The target is the bacterial large ribosomal subunit protein bL21.

Target sequence: MYAVVETGGAQFTVEEGSLIRIQKIDGASGDKVTLDKVLLISDGDKAEVGRPYIERASVEAELVAQDKADKVMTFRYKRRTKSRRTIGHRQAYTELKITRINAPR

Starting minibinder sequence: QSKRERRYYMQILVYLLRNEEKKAYKLFKKLEIEEKGASEKEAERNFKKLKKATRKAKNNYSSSEKEFEELGIGKIAKIIFEAYRQ

This is the structural model for those sequences.
């Protein structure tokens, strides 16, 4: 069984045990998180598609980590300026482990 | 490979069904270049074909069945478009 969920303006295809990095949300490691914006659920034979979201569907997850990713160089670097300025924008993210997919019914 | 590819296509099709074409293309281009070794021009051409197939499939999946089967996603695409149809 797999689902497509939307969080932080991005979509993630998940199944139980999936690890995903989402836009940072408040919480600590071990916290339970529910993703309620479910766009699609399928078991491989049947699917439900949201319009835009499937009512009474949810995906449960455990918060694994809060961290910042290293972000690659900006567009200015490609202009061959060879700027030594650090592009130190590190995108904060929350890592979740998907524990359960709740289909409606 | 095929599991990762299937995940990409599910996200791409959901974006196209929501008319989020730029986000769909971003994922599709990544898939074509990284997993299939396509050039950027090949990826763009293939995306135009996928968009046309998706538009037709919204009305009648059978009209695009071959195209989705050639991509290896015929079963998934059929399930999604049949559910989308209402």
């Amino acid at each position: 069984m797999y689902a497509v969920v939307e969080t932080g303006g991005a979509q993630f295809t998940v199944e139980e045990g999936s690890l995903i990095r989402i836009q940072k949300i408040d919480g600590a490691s071990g916290d339970k998180v529910t993703l309620d914006k479910v766009l699609l659920i399928s078991d491989g034979d049947k699917a439900e598609v949201g319009r835009p979201y499937i009512e009474r569907a949810s995906v449960e997850a455990e918060l694994v980590a809060q961290d910042k990713a290293d972000k690659v160089m900006t567009f200015r670097y490609k202009r061959r300026t060879k700027s030594r300025r650090t592009i130190g924008h590190r995108q904060a993210y929350t890592e979740l482990k998907i524990t359960r997919i709740n289909a409606p019914r | 490979q095929s599991k990762r590819e299937r995940r990409y296509y599910m996200q791409i099709l959901v974006y196209l069904l929501r008319n989020e074409e730029k986000k769909a293309y971003k994922l599709f281009k990544k898939l074509e270049i990284e997993e299939k070794g396509a050039s950027e021009k090949e990826a763009e051409r293939n995306f135009k074909k996928l968009k046309k197939a998706t538009r037709k499939a919204k009305n009648n999946y059978s009209s695009s069945e071959k195209e989705f089967e050639e991509l290896g996603i015929g079963k998934i695409a059929k399930i999604i478009f049949e559910a989308y149809r209402q």

All structures and binding effects described here are computed rather than measured.

## Round 1: Positions 15 and 86

Changing binder tyrosine 15 to threonine and glutamine 86 to tyrosine is predicted to destabilize the complex. In the parent (the best design so far), Tyr15 of helix 1 lies against target Gln11 and hydrogen-bonds to its backbone, while the terminal Gln86 only grazes target Arg51. The variant has no reliable pose, so neither edit can be singled out. The parent is kept.

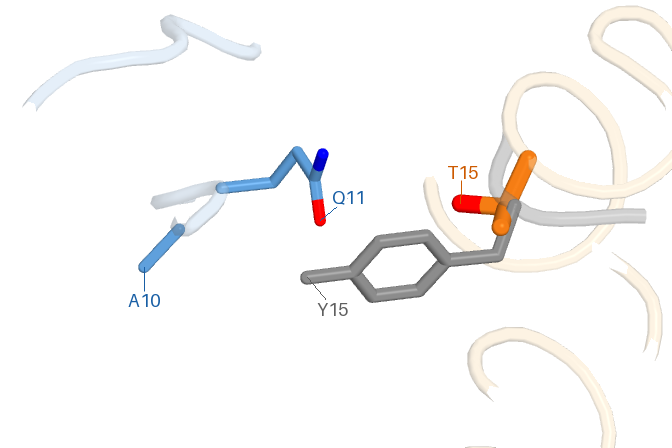
Tyrosine 15 to threonine near target Ala10 and Gln11, with the old side chain in gray, the new one in orange and target residues in blue. In every panel, a dashed line is a polar contact in that particular model; the discussion ignores those that don't recur across predictions.

## Round 2: Positions 15 and 18

Tyrosine 15 to serine, with arginine 18 to lysine, leaves predicted stability essentially unchanged. Ser15 gives up the ring's packing but still hydrogen-bonds to target Gln11. Lys18, also in helix 1, preserves the arginine's salt bridge to target Glu6 and its packing on Leu39, and adds contact with Pro52. Gains and losses here and elsewhere appear to balance, and the parent stays.

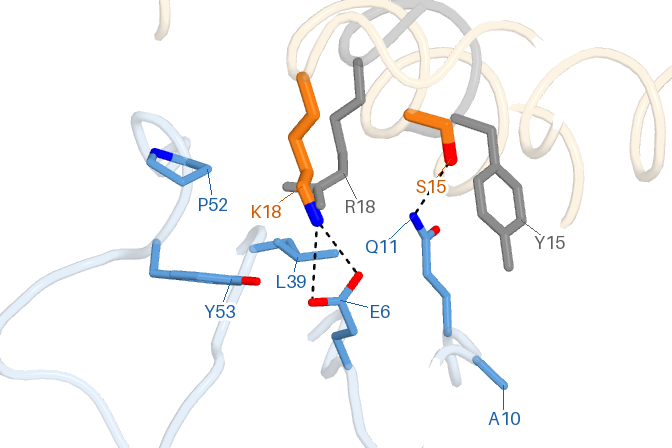
Arginine 18 to lysine and tyrosine 15 to serine, with target Glu6, Gln11, Leu39 and Pro52.

## Round 3: Position 18

Arginine 18 to threonine is strongly favored by the calculation. The salt bridge to target Glu6 disappears, but Thr18 still packs on target Leu39 and forms a hydrogen bond to target Gln11. The binder's own Gln11 also rearranges, bonding to target Gln11 and the backbone of Thr13. A compact hydroxyl-bearing residue probably suits this strand surface better than a long, flexible cation. The variant becomes the parent.

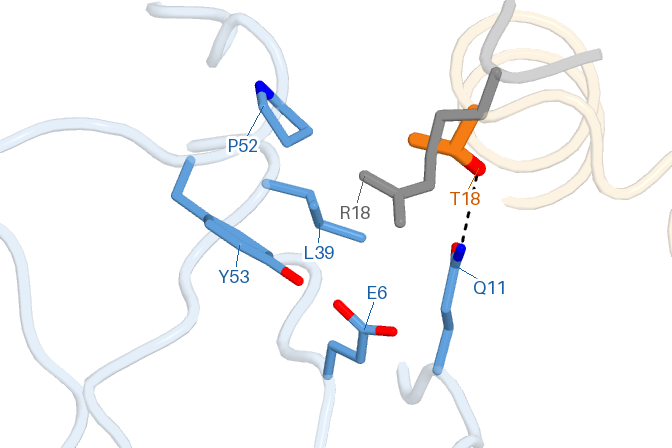
Arginine 18 to threonine, with target Glu6, Gln11 and Leu39.

## Round 4: Positions 17 and 83

Together, leucine 17 to lysine and alanine 83 to glycine are predicted to destabilize the complex greatly. Leu17 in helix 1 lightly brushes target Val49, and Ala83 in helix 5 rests on target Ala47. One edit puts a charge near a nonpolar residue and the other removes a methyl group. Without a dependable pose their effects cannot be separated, and the pair is discarded.

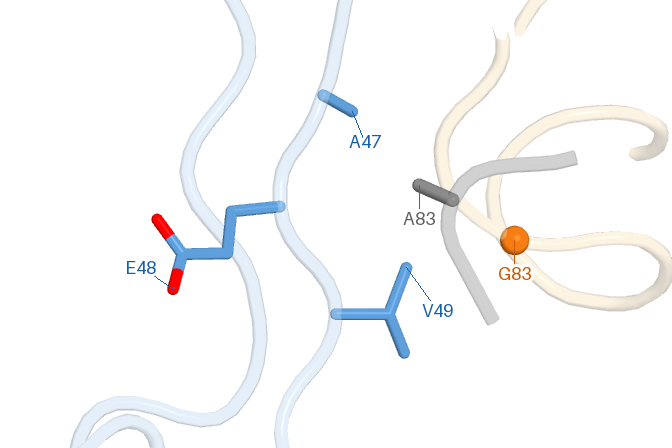
Alanine 83 to glycine, with target Ala47, Glu48 and Val49.

## Round 5: Positions 14 and 83

The calculation favors valine 14 to threonine combined with alanine 83 to glycine. In helix 1, the similarly shaped Thr14 retains valine's packing on target Val4 and Leu39 but loses Leu40. Gly83 only skims target Ala47 and Val49, while binder Tyr84 gains packing on target Arg51. These contacts do not clearly explain the improvement, and both edits are carried forward. Since Gly83 is acceptable here, Lys17 is the likelier cause of the result in round 4.

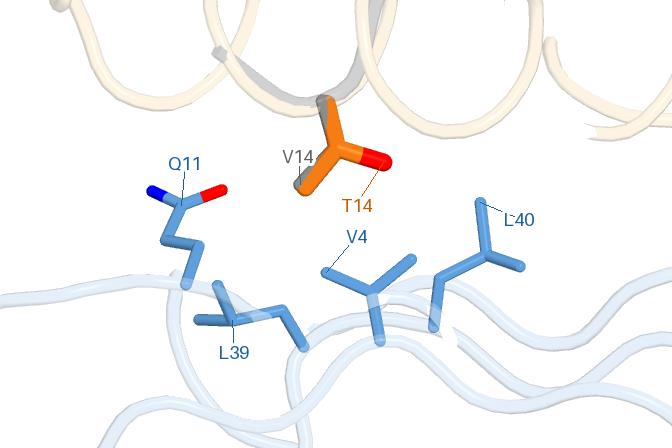
Valine 14 to threonine, with target Val4, Gln11, Leu39 and Leu40.

## Round 6: Positions 7 and 14

Arginine 7 to glutamate, with threonine 14 to arginine, is heavily disfavored by the calculation. The parent's Arg7, in helix 1, packs on target Tyr2 and Thr13 and forms a salt bridge with Glu15. A glutamate could repel that partner, while Arg14 would bring bulk and charge against target Val4 and Leu39. Either might be responsible, as no trustworthy pose emerges. Neither edit is kept.

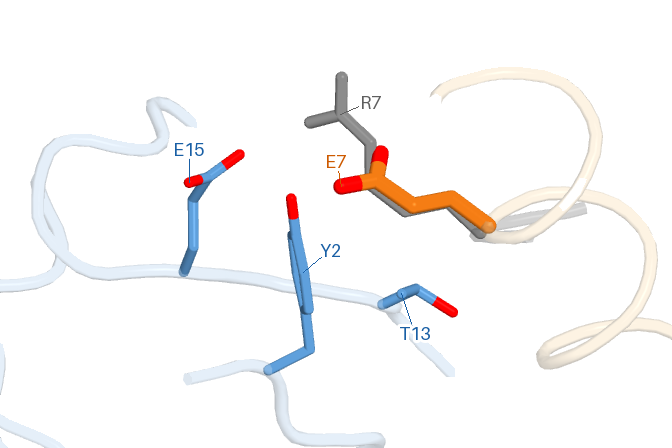
Arginine 7 to glutamate, with the variant laid onto the parent's pose beside target Tyr2, Thr13 and Glu15.

## Round 7: Positions 7 and 15

A large destabilization is predicted for arginine 7 to lysine plus tyrosine 15 to valine. Lys7 keeps the charge but loses the contacts with target Tyr2 and Glu15, and hardly reaches Thr13. Val15 still packs on target Gln11, yet binder Gln11 and Thr18 lose their hydrogen bonds to that side chain. Disruption of this polar network may account for the drop, although either edit could cause it. The parent stands.

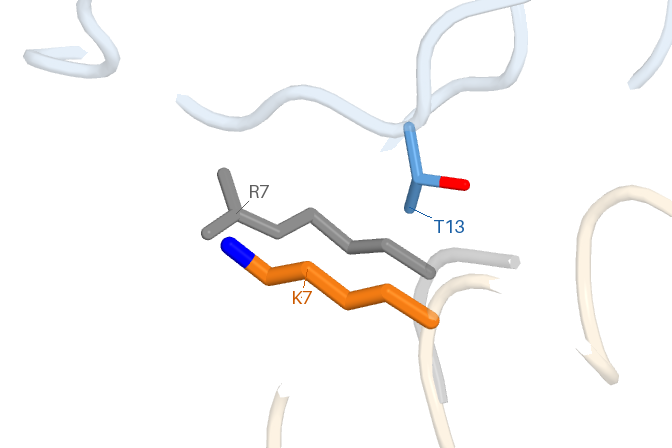
Arginine 7 to lysine near target Thr13, with the old binder laid onto the new pose.

## Round 8: Positions 10 and 79

Methionine 10 to leucine and isoleucine 79 to tryptophan are jointly predicted to destabilize the complex severely. Met10 in helix 1 contacts target Tyr2, and Ile79 in helix 5 lies along target Asp45, Lys46 and Ala47. Branched leucine is less adaptable than methionine, and tryptophan may be too large for its site, but the model offers no credible pose to test either idea. Both edits are dropped.

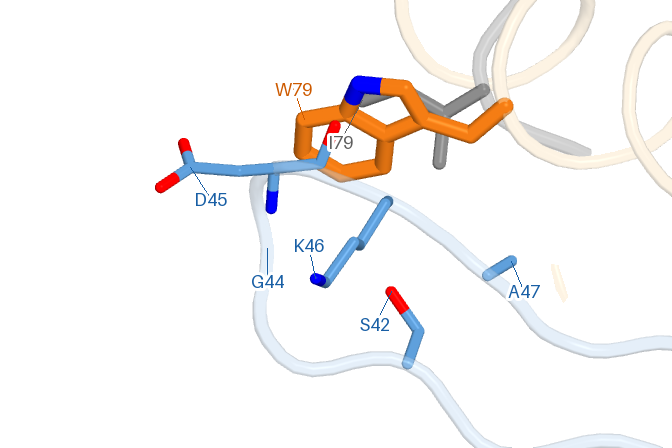
Isoleucine 79 to tryptophan, with the variant laid onto the parent's pose beside target Asp45, Lys46 and Ala47.

## Round 9: Positions 18 and 64

The calculation strongly disfavors threonine 18 to arginine paired with serine 64 to glycine. The variant's pose is uncertain, but arginine removes the hydroxyl that bonds to target Gln11, reversing round 3. That makes it the leading suspect. Ser64 has no lasting target contact, although glycine there could loosen helix 4. The parent is retained.

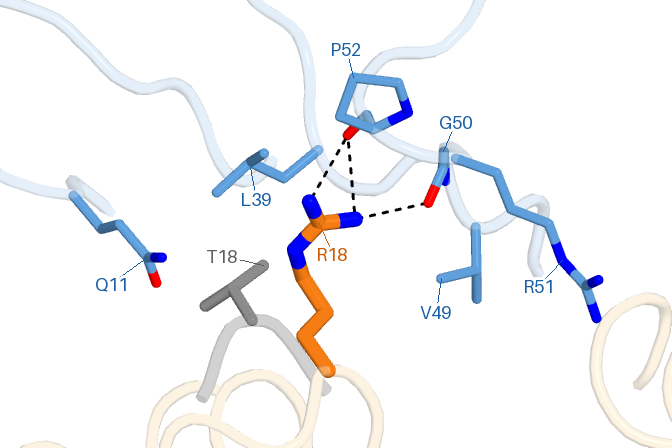
Threonine 18 to arginine, with target Gln11, Leu39, Val49 and Pro52.

## Round 10: Positions 3 and 80

Replacing lysine 3 with phenylalanine and isoleucine 80 with glutamate is predicted to destabilize the complex substantially. Lys3, early in helix 1, leans on target Tyr2, while Ile80 in helix 5 packs against target Leu40. Burying a carboxylate beside leucine would be costly, but the variant cannot be placed with confidence and Phe3 may also contribute. The edits are set aside.

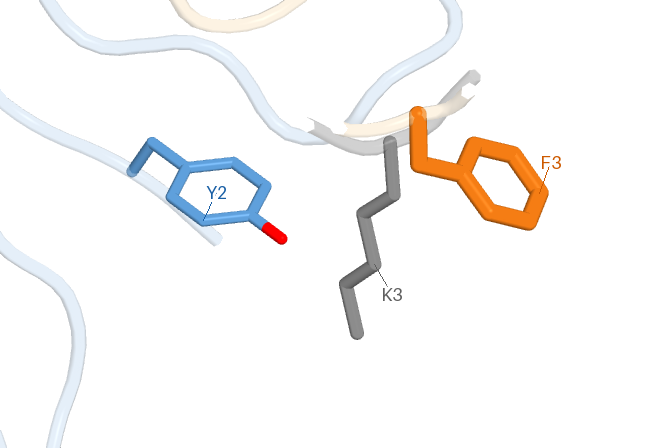
Lysine 3 to phenylalanine, with the variant laid onto the parent's pose beside target Tyr2.

## Round 11: Positions 18 and 79

Threonine 18 to serine, with isoleucine 79 to glutamate, is sharply disfavored by the calculation. Ser18 keeps the hydrogen bond to target Gln11 but, lacking the methyl group, no longer packs on Leu39. Glu79 maintains the isoleucine's contacts and gains a hydrogen bond to target Ser42, yet sits close to the negatively charged Asp43. Lost packing and charge repulsion are both plausible costs, and the parent remains.

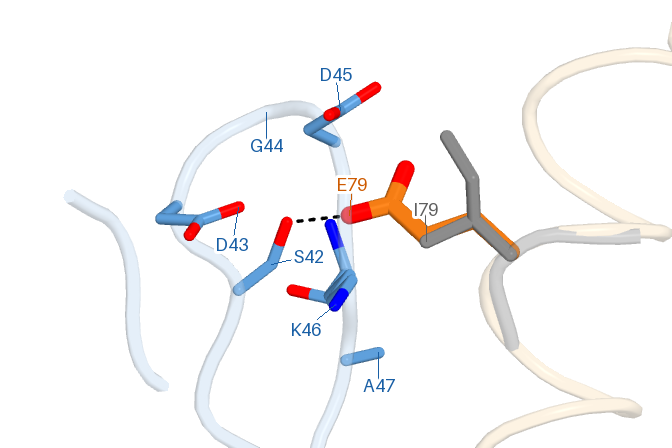
Isoleucine 79 to glutamate, with target Ser42, Asp43, Asp45, Lys46 and Ala47.

## Round 12: Position 11

On its own, glutamine 11 to histidine is predicted to destabilize the complex greatly. Binder Gln11, in helix 1, hydrogen-bonds to target Gln11 and to the side chain and backbone of Thr13. Its flexible amide can donate and accept at once, in a geometry that a rigid imidazole probably cannot reproduce. The variant has no well-defined pose, and glutamine is kept.

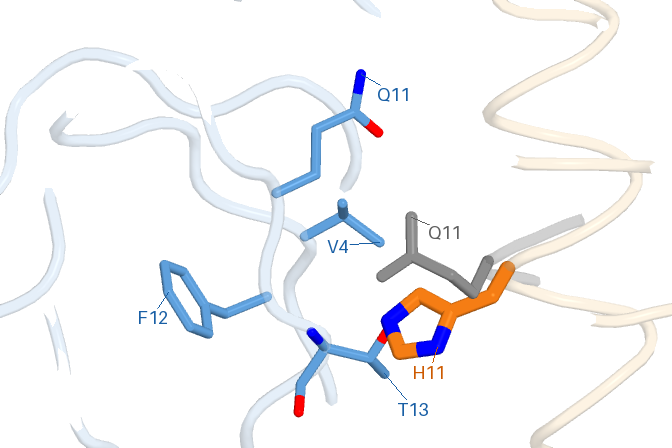
Glutamine 11 to histidine, with the variant laid onto the parent's pose beside target Val4, Gln11, Phe12 and Thr13.

## Round 13: Position 63

Serine 63 to glutamate is neither favored nor disfavored by the calculation. This helix 4 position makes no persistent contact with the target as either residue, so the added charge presumably has little to act on. The parent is unchanged.

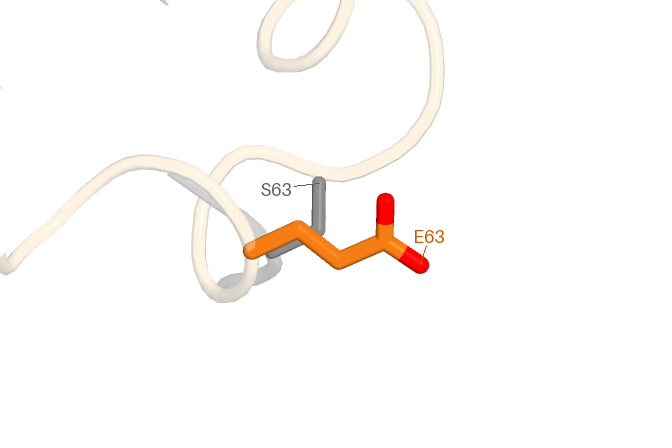
Serine 63 to glutamate, with no target residue close enough to be drawn.

## Round 14: Positions 6 and 7

Arginine 6 to valine and arginine 7 to methionine are together predicted to stabilize the complex. Val6, in helix 1, gives up a hydrogen bond to the backbone of target Gly44 and only brushes Tyr2. Met7 loses the salt bridge to target Glu15 but keeps the packing on Tyr2 and Thr13 and extends it to Val14. Binder Met10 and Gln11 also gain packing, on target Thr13 and Gln11 respectively. Closer nonpolar contact seems to outweigh the lost polar bonds, though the credit cannot be divided. Both edits enter the parent.

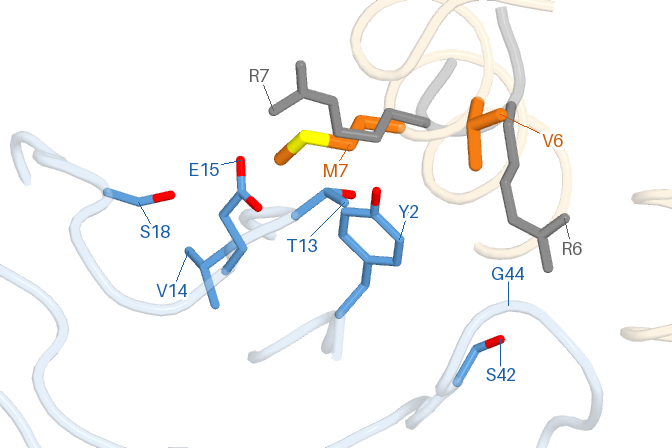
Arginine 7 to methionine and arginine 6 to valine, with target Tyr2, Thr13, Val14, Glu15 and Gly44.

## Round 15: Position 3

The calculation disfavors lysine 3 to isoleucine. In the current parent, Lys3 packs on target Tyr2 and Glu15 and forms a salt bridge with the latter. Ile3 retains only the Tyr2 contact. With Arg7 gone, the lysine probably matters as the remaining charge partner for target Glu15, and it is kept.

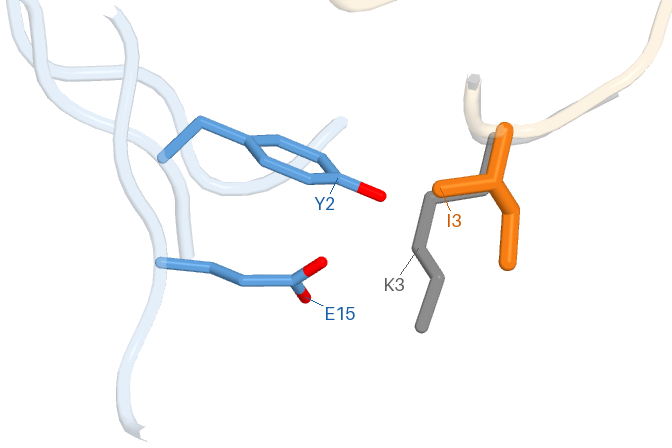
Lysine 3 to isoleucine, with target Tyr2 and Glu15.

## Round 16: Position 15

Tyrosine 15 to leucine is predicted to have a large destabilizing effect. Tyr15 lies against target Gln11, whereas Leu15 finds no stable contact. The binder shifts, and its own Gln11 loses its packing and hydrogen bond with target Gln11. Hydrophobicity alone is apparently insufficient here. Given the tolerance of serine in an earlier background in round 2, a ring may be just one way of supporting this polar site. Tyr15 stays.

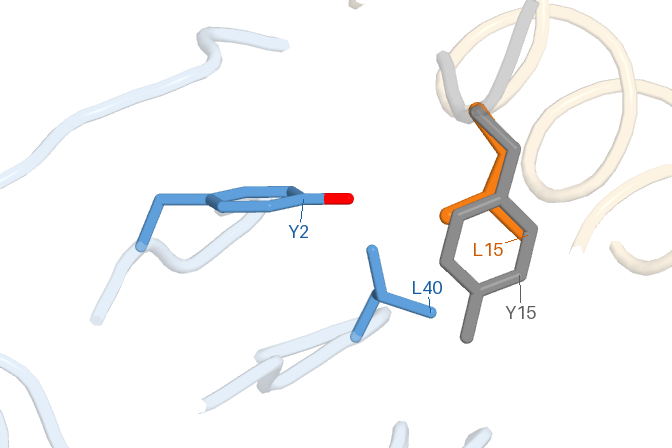
Tyrosine 15 to leucine, with the old binder laid onto the new pose and target Tyr2 and Leu40 shown.

## Round 17: Position 84

Predicted stability is about the same after tyrosine 84 to leucine. Both residues pack on target Val49 from the end of helix 5, and Leu84 adds a backbone hydrogen bond to target Arg51. A nonpolar contact seems sufficient, with no particular need for the ring. The edit is not carried forward.

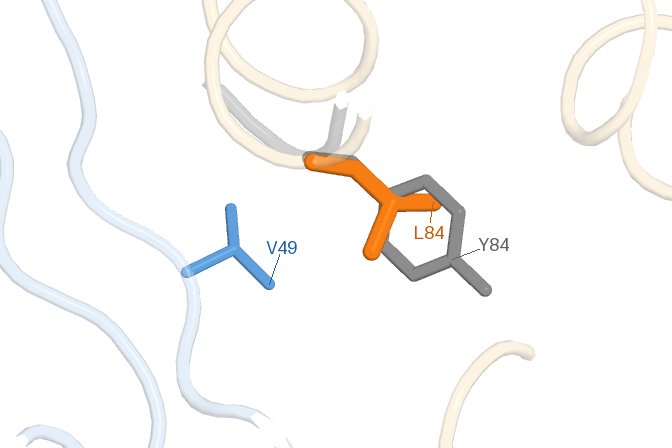
Tyrosine 84 to leucine, with target Val49.

## Round 18: Positions 7 and 11

Methionine 7 to phenylalanine, with glutamine 11 to methionine, is strongly disfavored by the calculation. Phe7 still packs on target Tyr2 and Thr13 and gains a backbone hydrogen bond with Thr13, but loses Val14. Met11 contacts target Phe12 but cannot replace the amide's hydrogen bonds, and binder Thr18 also loses its bond to target Gln11. Round 12 points to the missing glutamine as a likely cause, without clearing Phe7. The parent is kept.

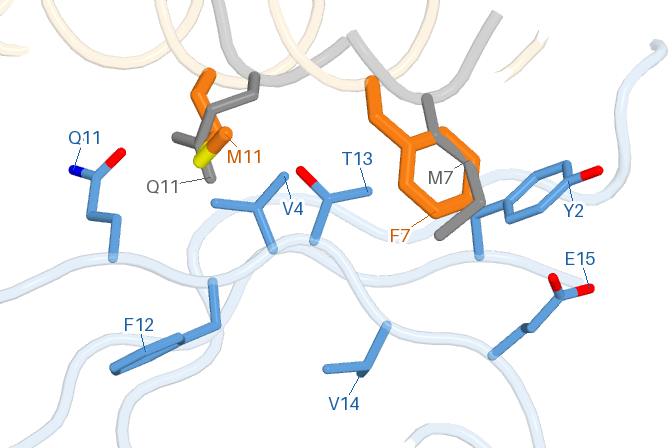
Methionine 7 to phenylalanine and glutamine 11 to methionine, with target Tyr2, Gln11, Phe12, Thr13 and Val14.

## Round 19: Positions 6 and 15

Valine 6 to threonine and tyrosine 15 to proline are predicted to destabilize the complex severely. Val6 has only a glancing contact with target Tyr2. Proline removes the ring that rests on target Gln11 and, lacking a backbone amide hydrogen, may kink helix 1. It is the more probable cause, though no reliable pose is available to check. Neither edit is adopted.

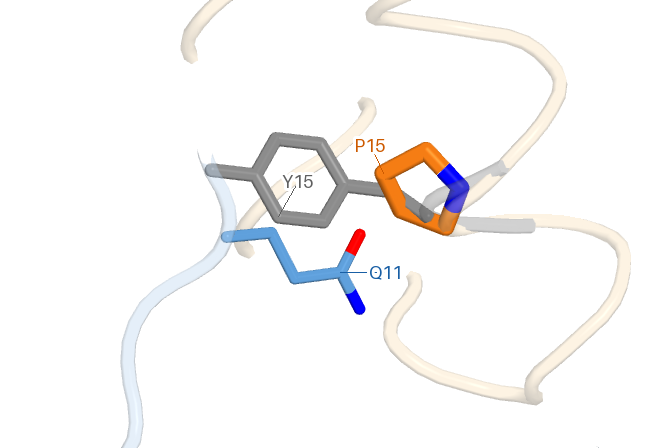
Tyrosine 15 to proline, with the variant laid onto the parent's pose beside target Gln11.

## What the target wants

The best design overall is the parent from round 14, which carries Val6, Met7, Thr14, Thr18 and Gly83. The calculation strongly favors it over the starting design, and its interface is predicted with confidence.

Final sequence: QSKREVMYYMQILTYLLTNEEKKAYKLFKKLEIEEKGASEKEAERNFKKLKKATRKAKNNYSSSEKEFEELGIGKIAKIIFEGYRQ

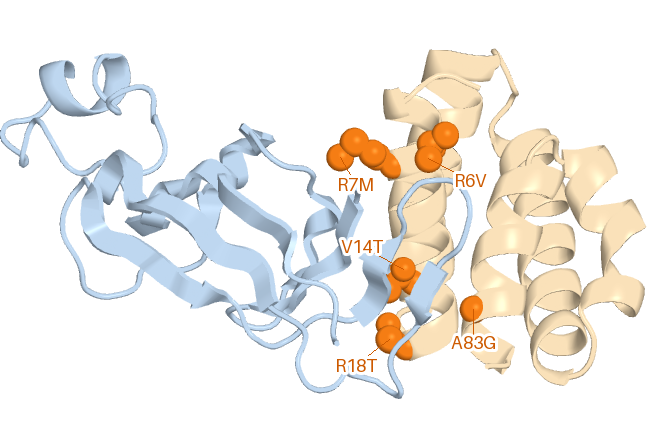
The whole final complex, with the target in pale blue, the binder in pale orange and side chains that differ from the start as orange spheres.

The predictions favor a helix 1 that lies across the target's strands, with a polar center and packing on either side. At the center, binder Gln11 hydrogen-bonds to target Gln11 and Thr13, the compact Thr18 also bonds to target Gln11, and Tyr15 rests against it. On one side, flexible nonpolar methionines at binder positions 7 and 10 cover target Tyr2 and Thr13, and a positive residue at position 3 pairs with target Glu15. On the other, the small Thr14 fits against target Val4 and Leu39.

Helix 5 supplies nonpolar support, with Ile79 along target residues 45 to 47, Ile80 on target Leu40, and tyrosine or leucine at position 84 on target Val49.

The clearest binder choices to avoid, according to the predictions, are histidine at 11, leucine at 15, arginine at 18 and, in the final background, isoleucine at 3. Paired edits give weaker warnings against charge at 14, 17, 79 and 80, glutamate or lysine at 7, tryptophan at 79 and proline within helix 1.